# A helical minibinder against a HigA antidote protein

The starting design was an 86-residue minibinder that laid its third and fourth helices, and the loop between them, against a bacterial addiction module antidote protein of the HigA family.

Target sequence: MQMYNPPHPGEILRELCLEPLNISVTKAAKALGVSRKTLSAILNGRAGISPEMALRLSLAFDTSPESWLNQQTQYDLWKTSQKSKKLKVERLFVANSA

Starting design: SNLSPEEYARVKKILVDIIVAIDEGAISLDGSIVHVGAVSKDPVFKARFKRHAERYQRILKRHPELSPERRKEVIEEAVDIFIALN

Predicted structure:
Amino acid sequence: MQMYNPPHPGEILRELCLEPLNISVTKAAKALGVSRKTLSAILNGRAGISPEMALRLSLAFDTSPESWLNQQTQYDLWKTSQKSKKLKVERLFVANSA
Amino acid sequence: SNLSPEEYARVKKILVDIIVAIDEGAISLDGSIVHVGAVSKDPVFKARFKRHAERYQRILKRHPELSPERRKEVIEEAVDIFIALN
């Protein structure tokens, strides 16, 4: 089931990971092996979490990479559904609802 | 965290239930500290959980349209993060 207006995973990362550990964006980016610009884009919701970034986050925070990807997927599905109400798609089956 | 799978599931369920109760208004954030005692008596652990729950509440307040089921899914992810960091 699709979420409505889910948080961008950058909100979760900033507020539940970085802030509680009092880690600067600069220190976090260095630990993650990415540029500060790359991390800042994610934190501000300008970029999504790739599978590689999900793995980096899981190693740095001992979290599940699948959790990060699920958060990103829920956000992307909602964003796409808001922009794509004009998708031209034909149904390929006849529902046999009970 | 060095919890067995069974211990992890127990701890997660307790912490998720507490945050859900806070989110539903059944208990206050300050009142939740008594319930955290089922997981740990350590006042440092309790304080860290309270701060985490406060941050989590701020996130959920920005997303008021989430259904109760979806709010619980986000809460479960936040608890996994808390356990990993503590």

On helix 3, binder I59 sat among target P7, I12, E15 and L16, while binder R62 paired with target E11 and E15. The loop followed the target's N-terminal stretch, and helix 4 ran from target M3 to target L21 and F61. All structures and binding effects here were computed, not measured. Each mutant was built on and compared with the template, the best design up to that point.

## Helix 4 and the end of helix 3

With R70D, computed binding went up sharply. The arginine had touched target M1 and M3 and hydrogen-bonded to the M1 backbone, whereas aspartate kept only M3. Binder Y56 gained contact with target L16, and binder H63 with target P6, so the shorter side chain may have let the binder settle better. This mutant became the template.

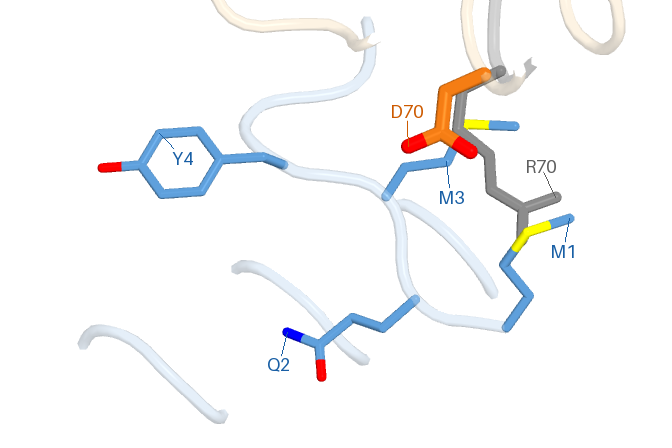
R70D beside target M1, Q2, M3 and Y4, with the old side chain gray, the new one orange and target residues blue. Each close-up shows one of several predicted models, with close polar atoms joined by dashes; the description keeps to bonds found in a majority of the models.

R62D underperformed in silico. The salt bridges to target E11 and E15 disappeared, and the binder took a different pose. An acid in place of a base was probably repelled by those two glutamates.

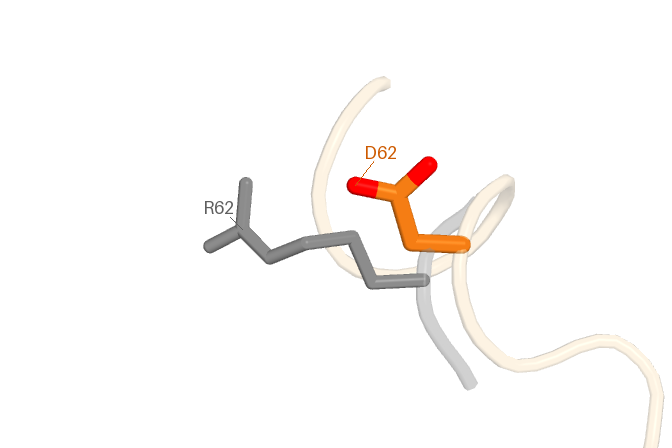
R62D, with the old binder laid onto the new pose and no target residue near enough to draw.

A84D made predicted binding much weaker. Alanine had only grazed target F61, D62 and T63, and aspartate did little more, also brushing target S64. A negative charge beside target D62, with no compensating bond, was the likely cost.

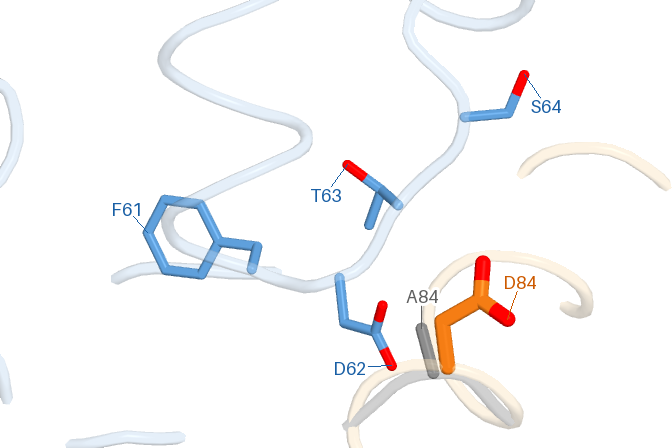
A84D next to target F61, D62, T63 and S64.

## Helix 3 and the connecting loop

For I59G, predicted affinity decreased steeply. Isoleucine had bridged target P7, I12, E15 and L16, and with glycine the binder could not be placed reliably. Removing the side chain presumably emptied a hydrophobic patch and may also have loosened the helix.

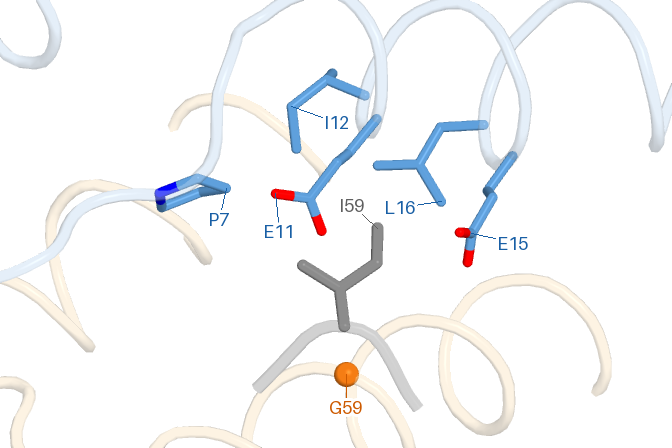
I59G laid onto the template's pose, among target P7, E11, I12, E15 and L16.

H52Y+R55M+E65L was predicted to be very harmful. Tyrosine added a hydrogen bond to the backbone of target L16, and methionine kept the arginine's contact with target P20. Leucine stayed against target Y4 but could not make the glutamate's hydrogen bond to target N5. That loss may have mattered, although the three effects could not be separated.

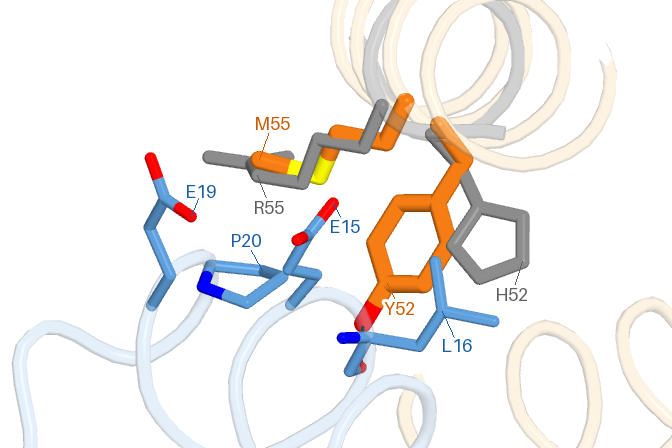
R55M and H52Y facing target E15, L16, E19 and P20.

Computed binding went far down with H63N+E65L+E77T, and no dependable pose emerged. In the template, binder H63 had hydrogen-bonded to target N5 and E11, binder E65 to target N5, and binder E77 to target S67 and N70. Changing all three may have disturbed too much of this polar network.

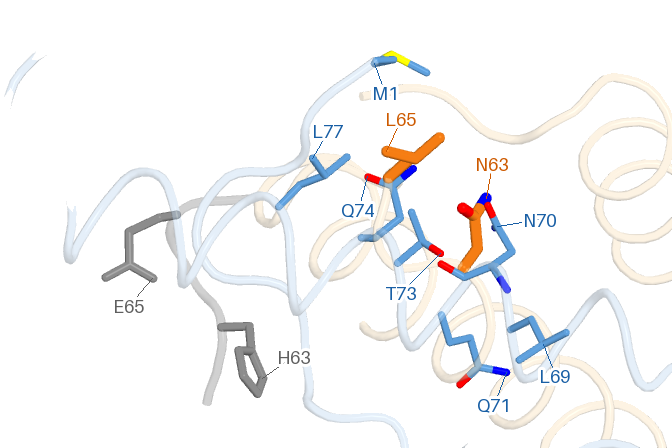
H63N and E65L laid onto the template's pose, with target residues including M1, N70, Q71 and Q74.

H63W alone also underperformed badly in silico, leaving the binder's placement uncertain. Histidine had rested on target P6 and P7 while hydrogen-bonding to target E11 and the N5 backbone. Tryptophan, larger and with a single ring nitrogen, probably could not reproduce that fit.

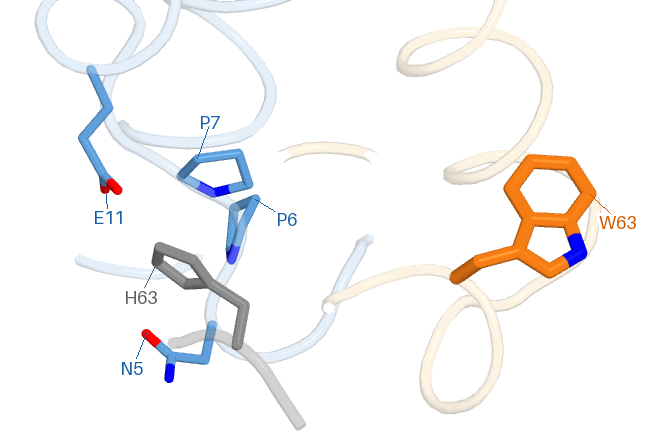
H63W laid onto the template's pose, near target N5, P6, P7 and E11.

Predicted affinity increased with R51D. Arginine had made no lasting target contact, and aspartate merely skimmed target P20. Binder R55 gained a hydrogen bond to the backbone of target E15, but binder R58 lost its salt bridge to target E19, and binder E77 its bond to target N70. These mixed changes did not clearly explain the gain. R51D joined R70D in the template.

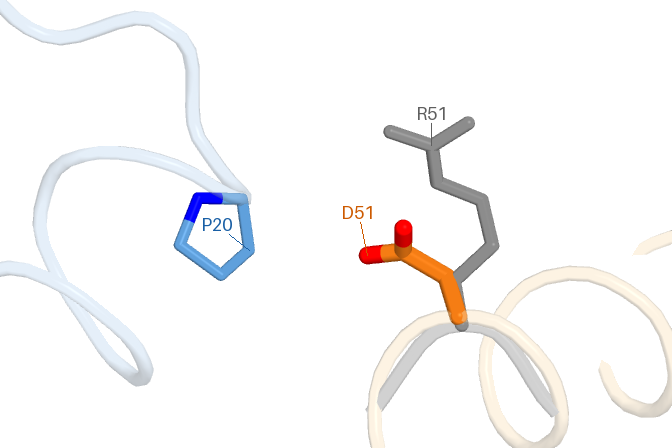
R51D near target P20.

H52W+I59H+E73L left predicted binding far weaker. Tryptophan and leucine preserved the contacts with target L16 and M3, respectively. Histidine hydrogen-bonded to target E15 but lost the isoleucine's hold on target L16, and binder R55 and H63 lost their bonds to the target backbone. A polar ring in this hydrophobic site was a plausible cause, though it was not tested alone.

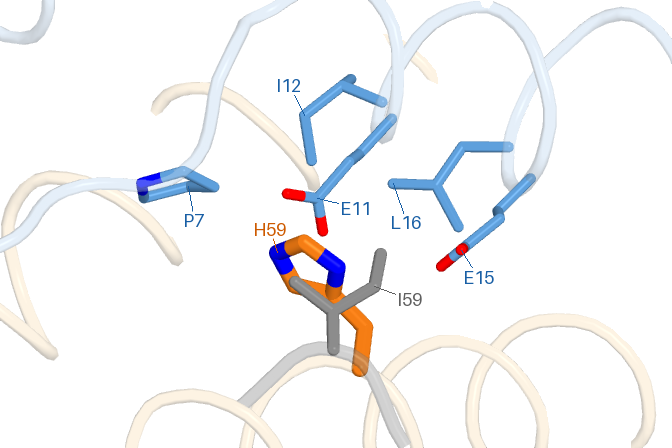
I59H among target P7, E11, I12, E15 and L16.

R58K was predicted to be harmless, with essentially no change. By now the arginine only brushed target E15, so little was given up when lysine made no steady contact. The template kept R58.

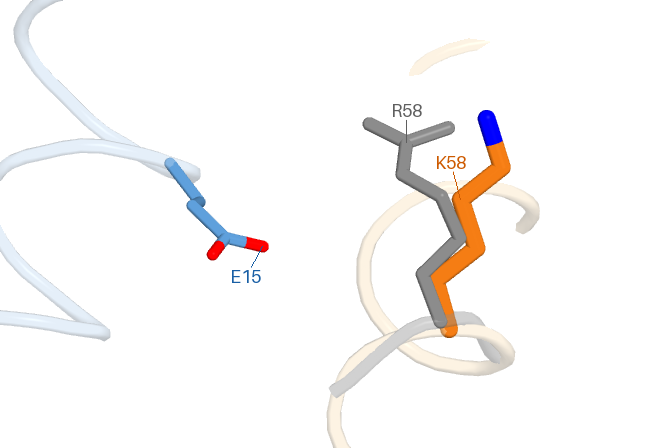
R58K beside target E15.

With I59L, computed binding went down. Leucine retained target P7 and I12 and reached E11, but let go of E15 and L16. Binder E77 also lost its hydrogen bond to target S67. Since the two side chains are similar in size and hydrophobicity, isoleucine's branching seemed to suit the site better.

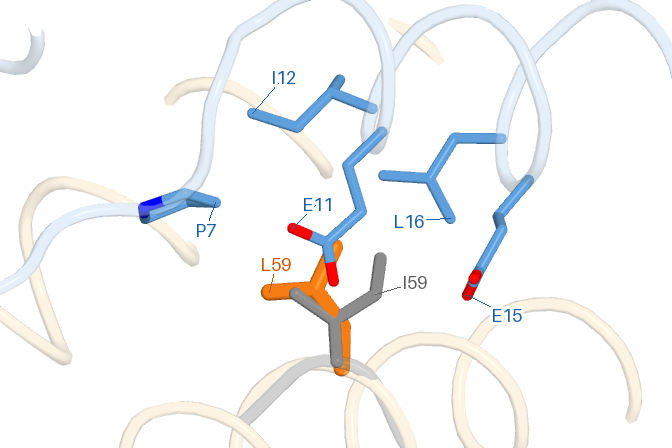
I59L against target P7, E11, I12, E15 and L16.

## Across both helices

R62H+D70E+E77D greatly decreased predicted affinity. Histidine offered a hydrogen bond to target E11 in place of the salt bridges to E11 and E15. Glutamate still touched target M3, while the shortened side chain at binder position 77 lost its bond to target S67. Either polar loss could have contributed.

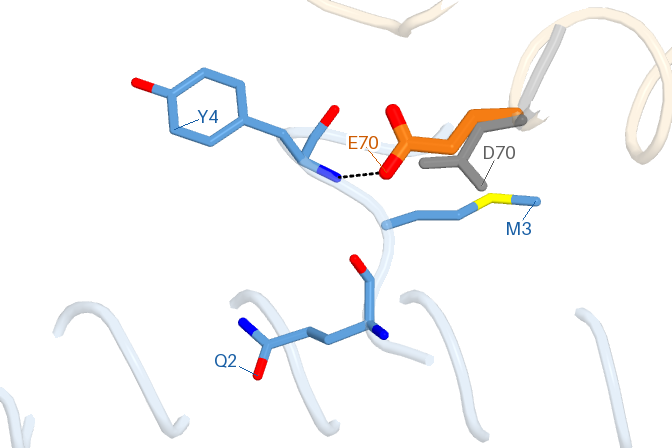
D70E beside target Q2, M3 and Y4.

In silico, I59L+H63N+E73M underperformed by a wide margin. This time leucine lost target P7 and I12, again failing to span the whole patch. Asparagine touched target P7 without histidine's hydrogen bonds, and methionine stayed on target M3. The contacts pointed toward the first two substitutions without settling their shares.

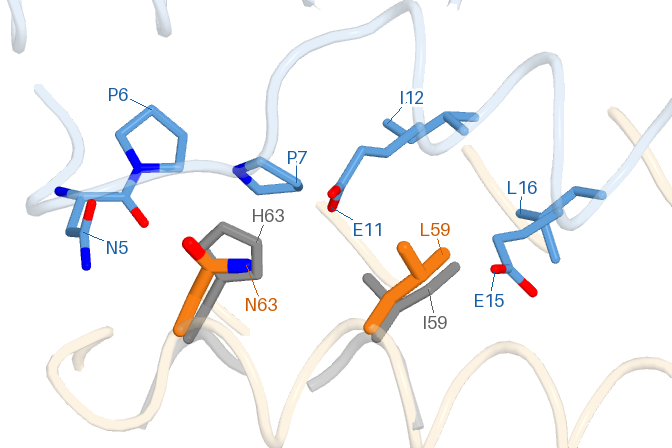
I59L and H63N with target N5, P6, P7, E11, I12, E15 and L16.

Predicted binding of H52Y+R62H+D70W was much weaker. Tyrosine remained on target L16, and tryptophan spread over target M1, Q2 and M3. Histidine again gave up the salt bridges to target E11 and E15, a likely penalty, although bulk at binder position 70 may have added to it.

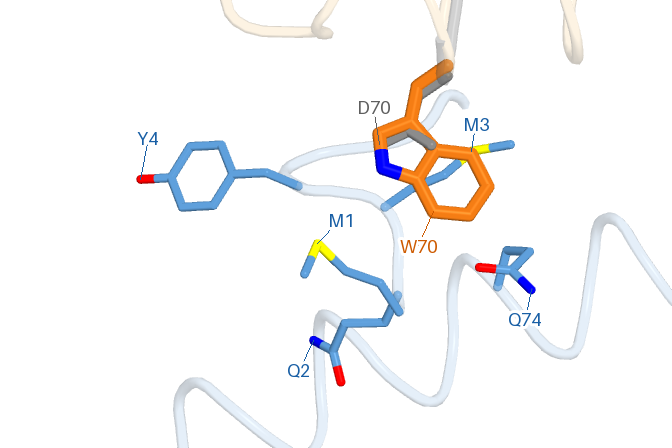
D70W with target M1, Q2, M3 and Q74.

## The far half of helix 4

I81Y was predicted to be harmful. Isoleucine had lain against target L16 and C17. Tyrosine left L16, reached target I12, T63 and W68, and hydrogen-bonded to target S67 and Q71. The added contacts apparently did not repay the cost of fitting a larger, more polar group.

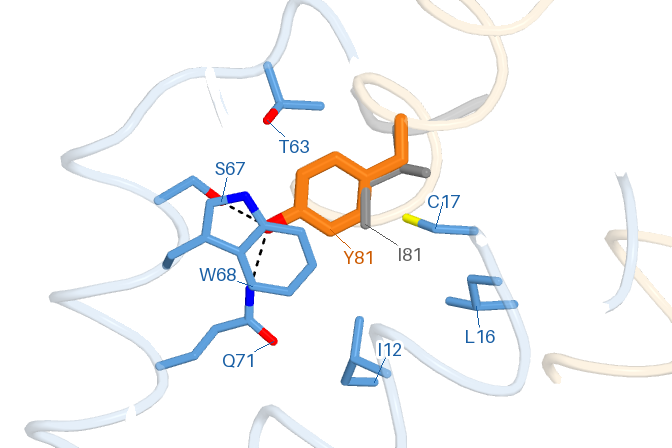
I81Y among target I12, L16, C17, T63, S67, W68 and Q71.

K41D+Y56V+E77Q outperformed the template in silico. Binder position 41 had no steady target contact before or after. Valine met target L16, which tyrosine had not held in this template. Glutamine hydrogen-bonded to the backbone of target S67 and leaned on target Q71, where glutamate had only bonded to S67. Better packing or the neutral amide may have helped, but neither was isolated. All three substitutions were carried forward.

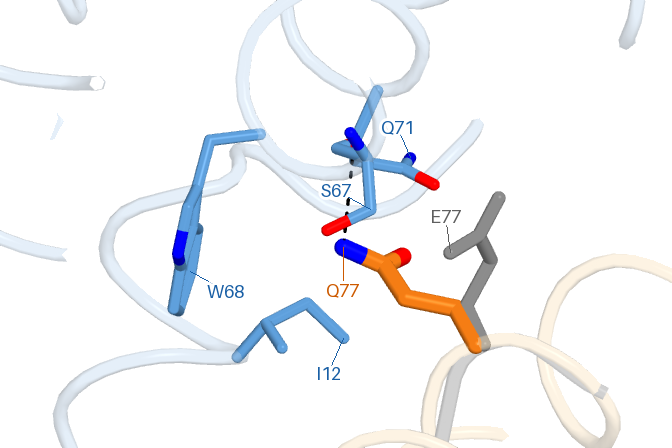
E77Q near target I12, S67, W68 and Q71.

A84G left computed binding about level. Like alanine, glycine only grazed target F61 and D62, suggesting that the methyl group contributed little and that the earlier aspartate had suffered from its charge or size. The template kept A84.

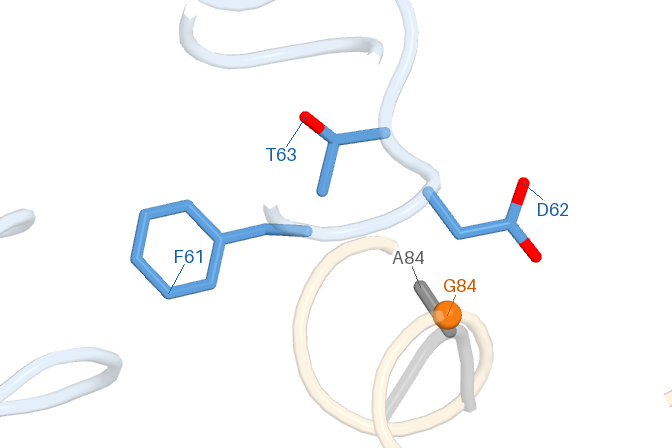
A84G next to target F61, D62 and T63.

## The whole interface

The best design carried K41D+R51D+Y56V+R70D+E77Q. Its interface was modelled with confidence, and its predicted binding was far stronger than that of the starting design.

Final sequence: SNLSPEEYARVKKILVDIIVAIDEGAISLDGSIVHVGAVSDDPVFKARFKDHAERVQRILKRHPELSPEDRKEVIEQAVDIFIALN

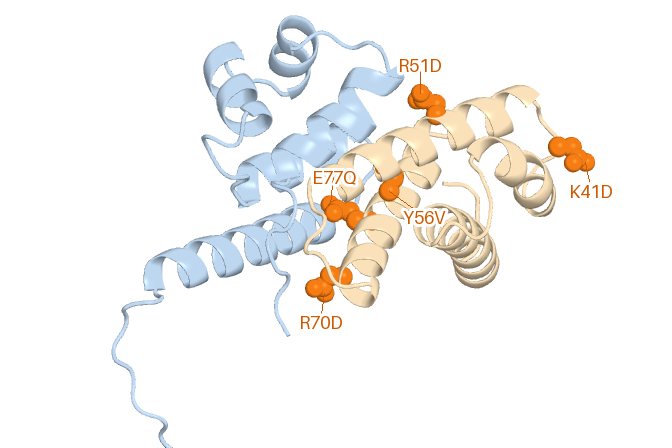
The final complex, with the target pale blue, the binder pale orange and side chains that differ from the start as orange spheres.

For this target, the predictions favored three binder anchors: isoleucine at 59 spanning target P7, I12 and L16; arginine at 62 pairing with target E11 and E15; and histidine at 63 bonding to target E11 and the N5 backbone. Isoleucine at binder position 81 extended the hydrophobic contact over target L16 and C17.

Around that core, the predictions preferred aspartate to arginine at binder positions 70 and 51, most strongly at 70, and favored binder D41, V56 and Q77 as a set. They tolerated lysine at 58 and glycine at 84. They argued against acids at binder positions 62 and 84, which faced acidic target residues, against large aromatics at 63 and 81, and against reshaping the side chain at 59, even to leucine.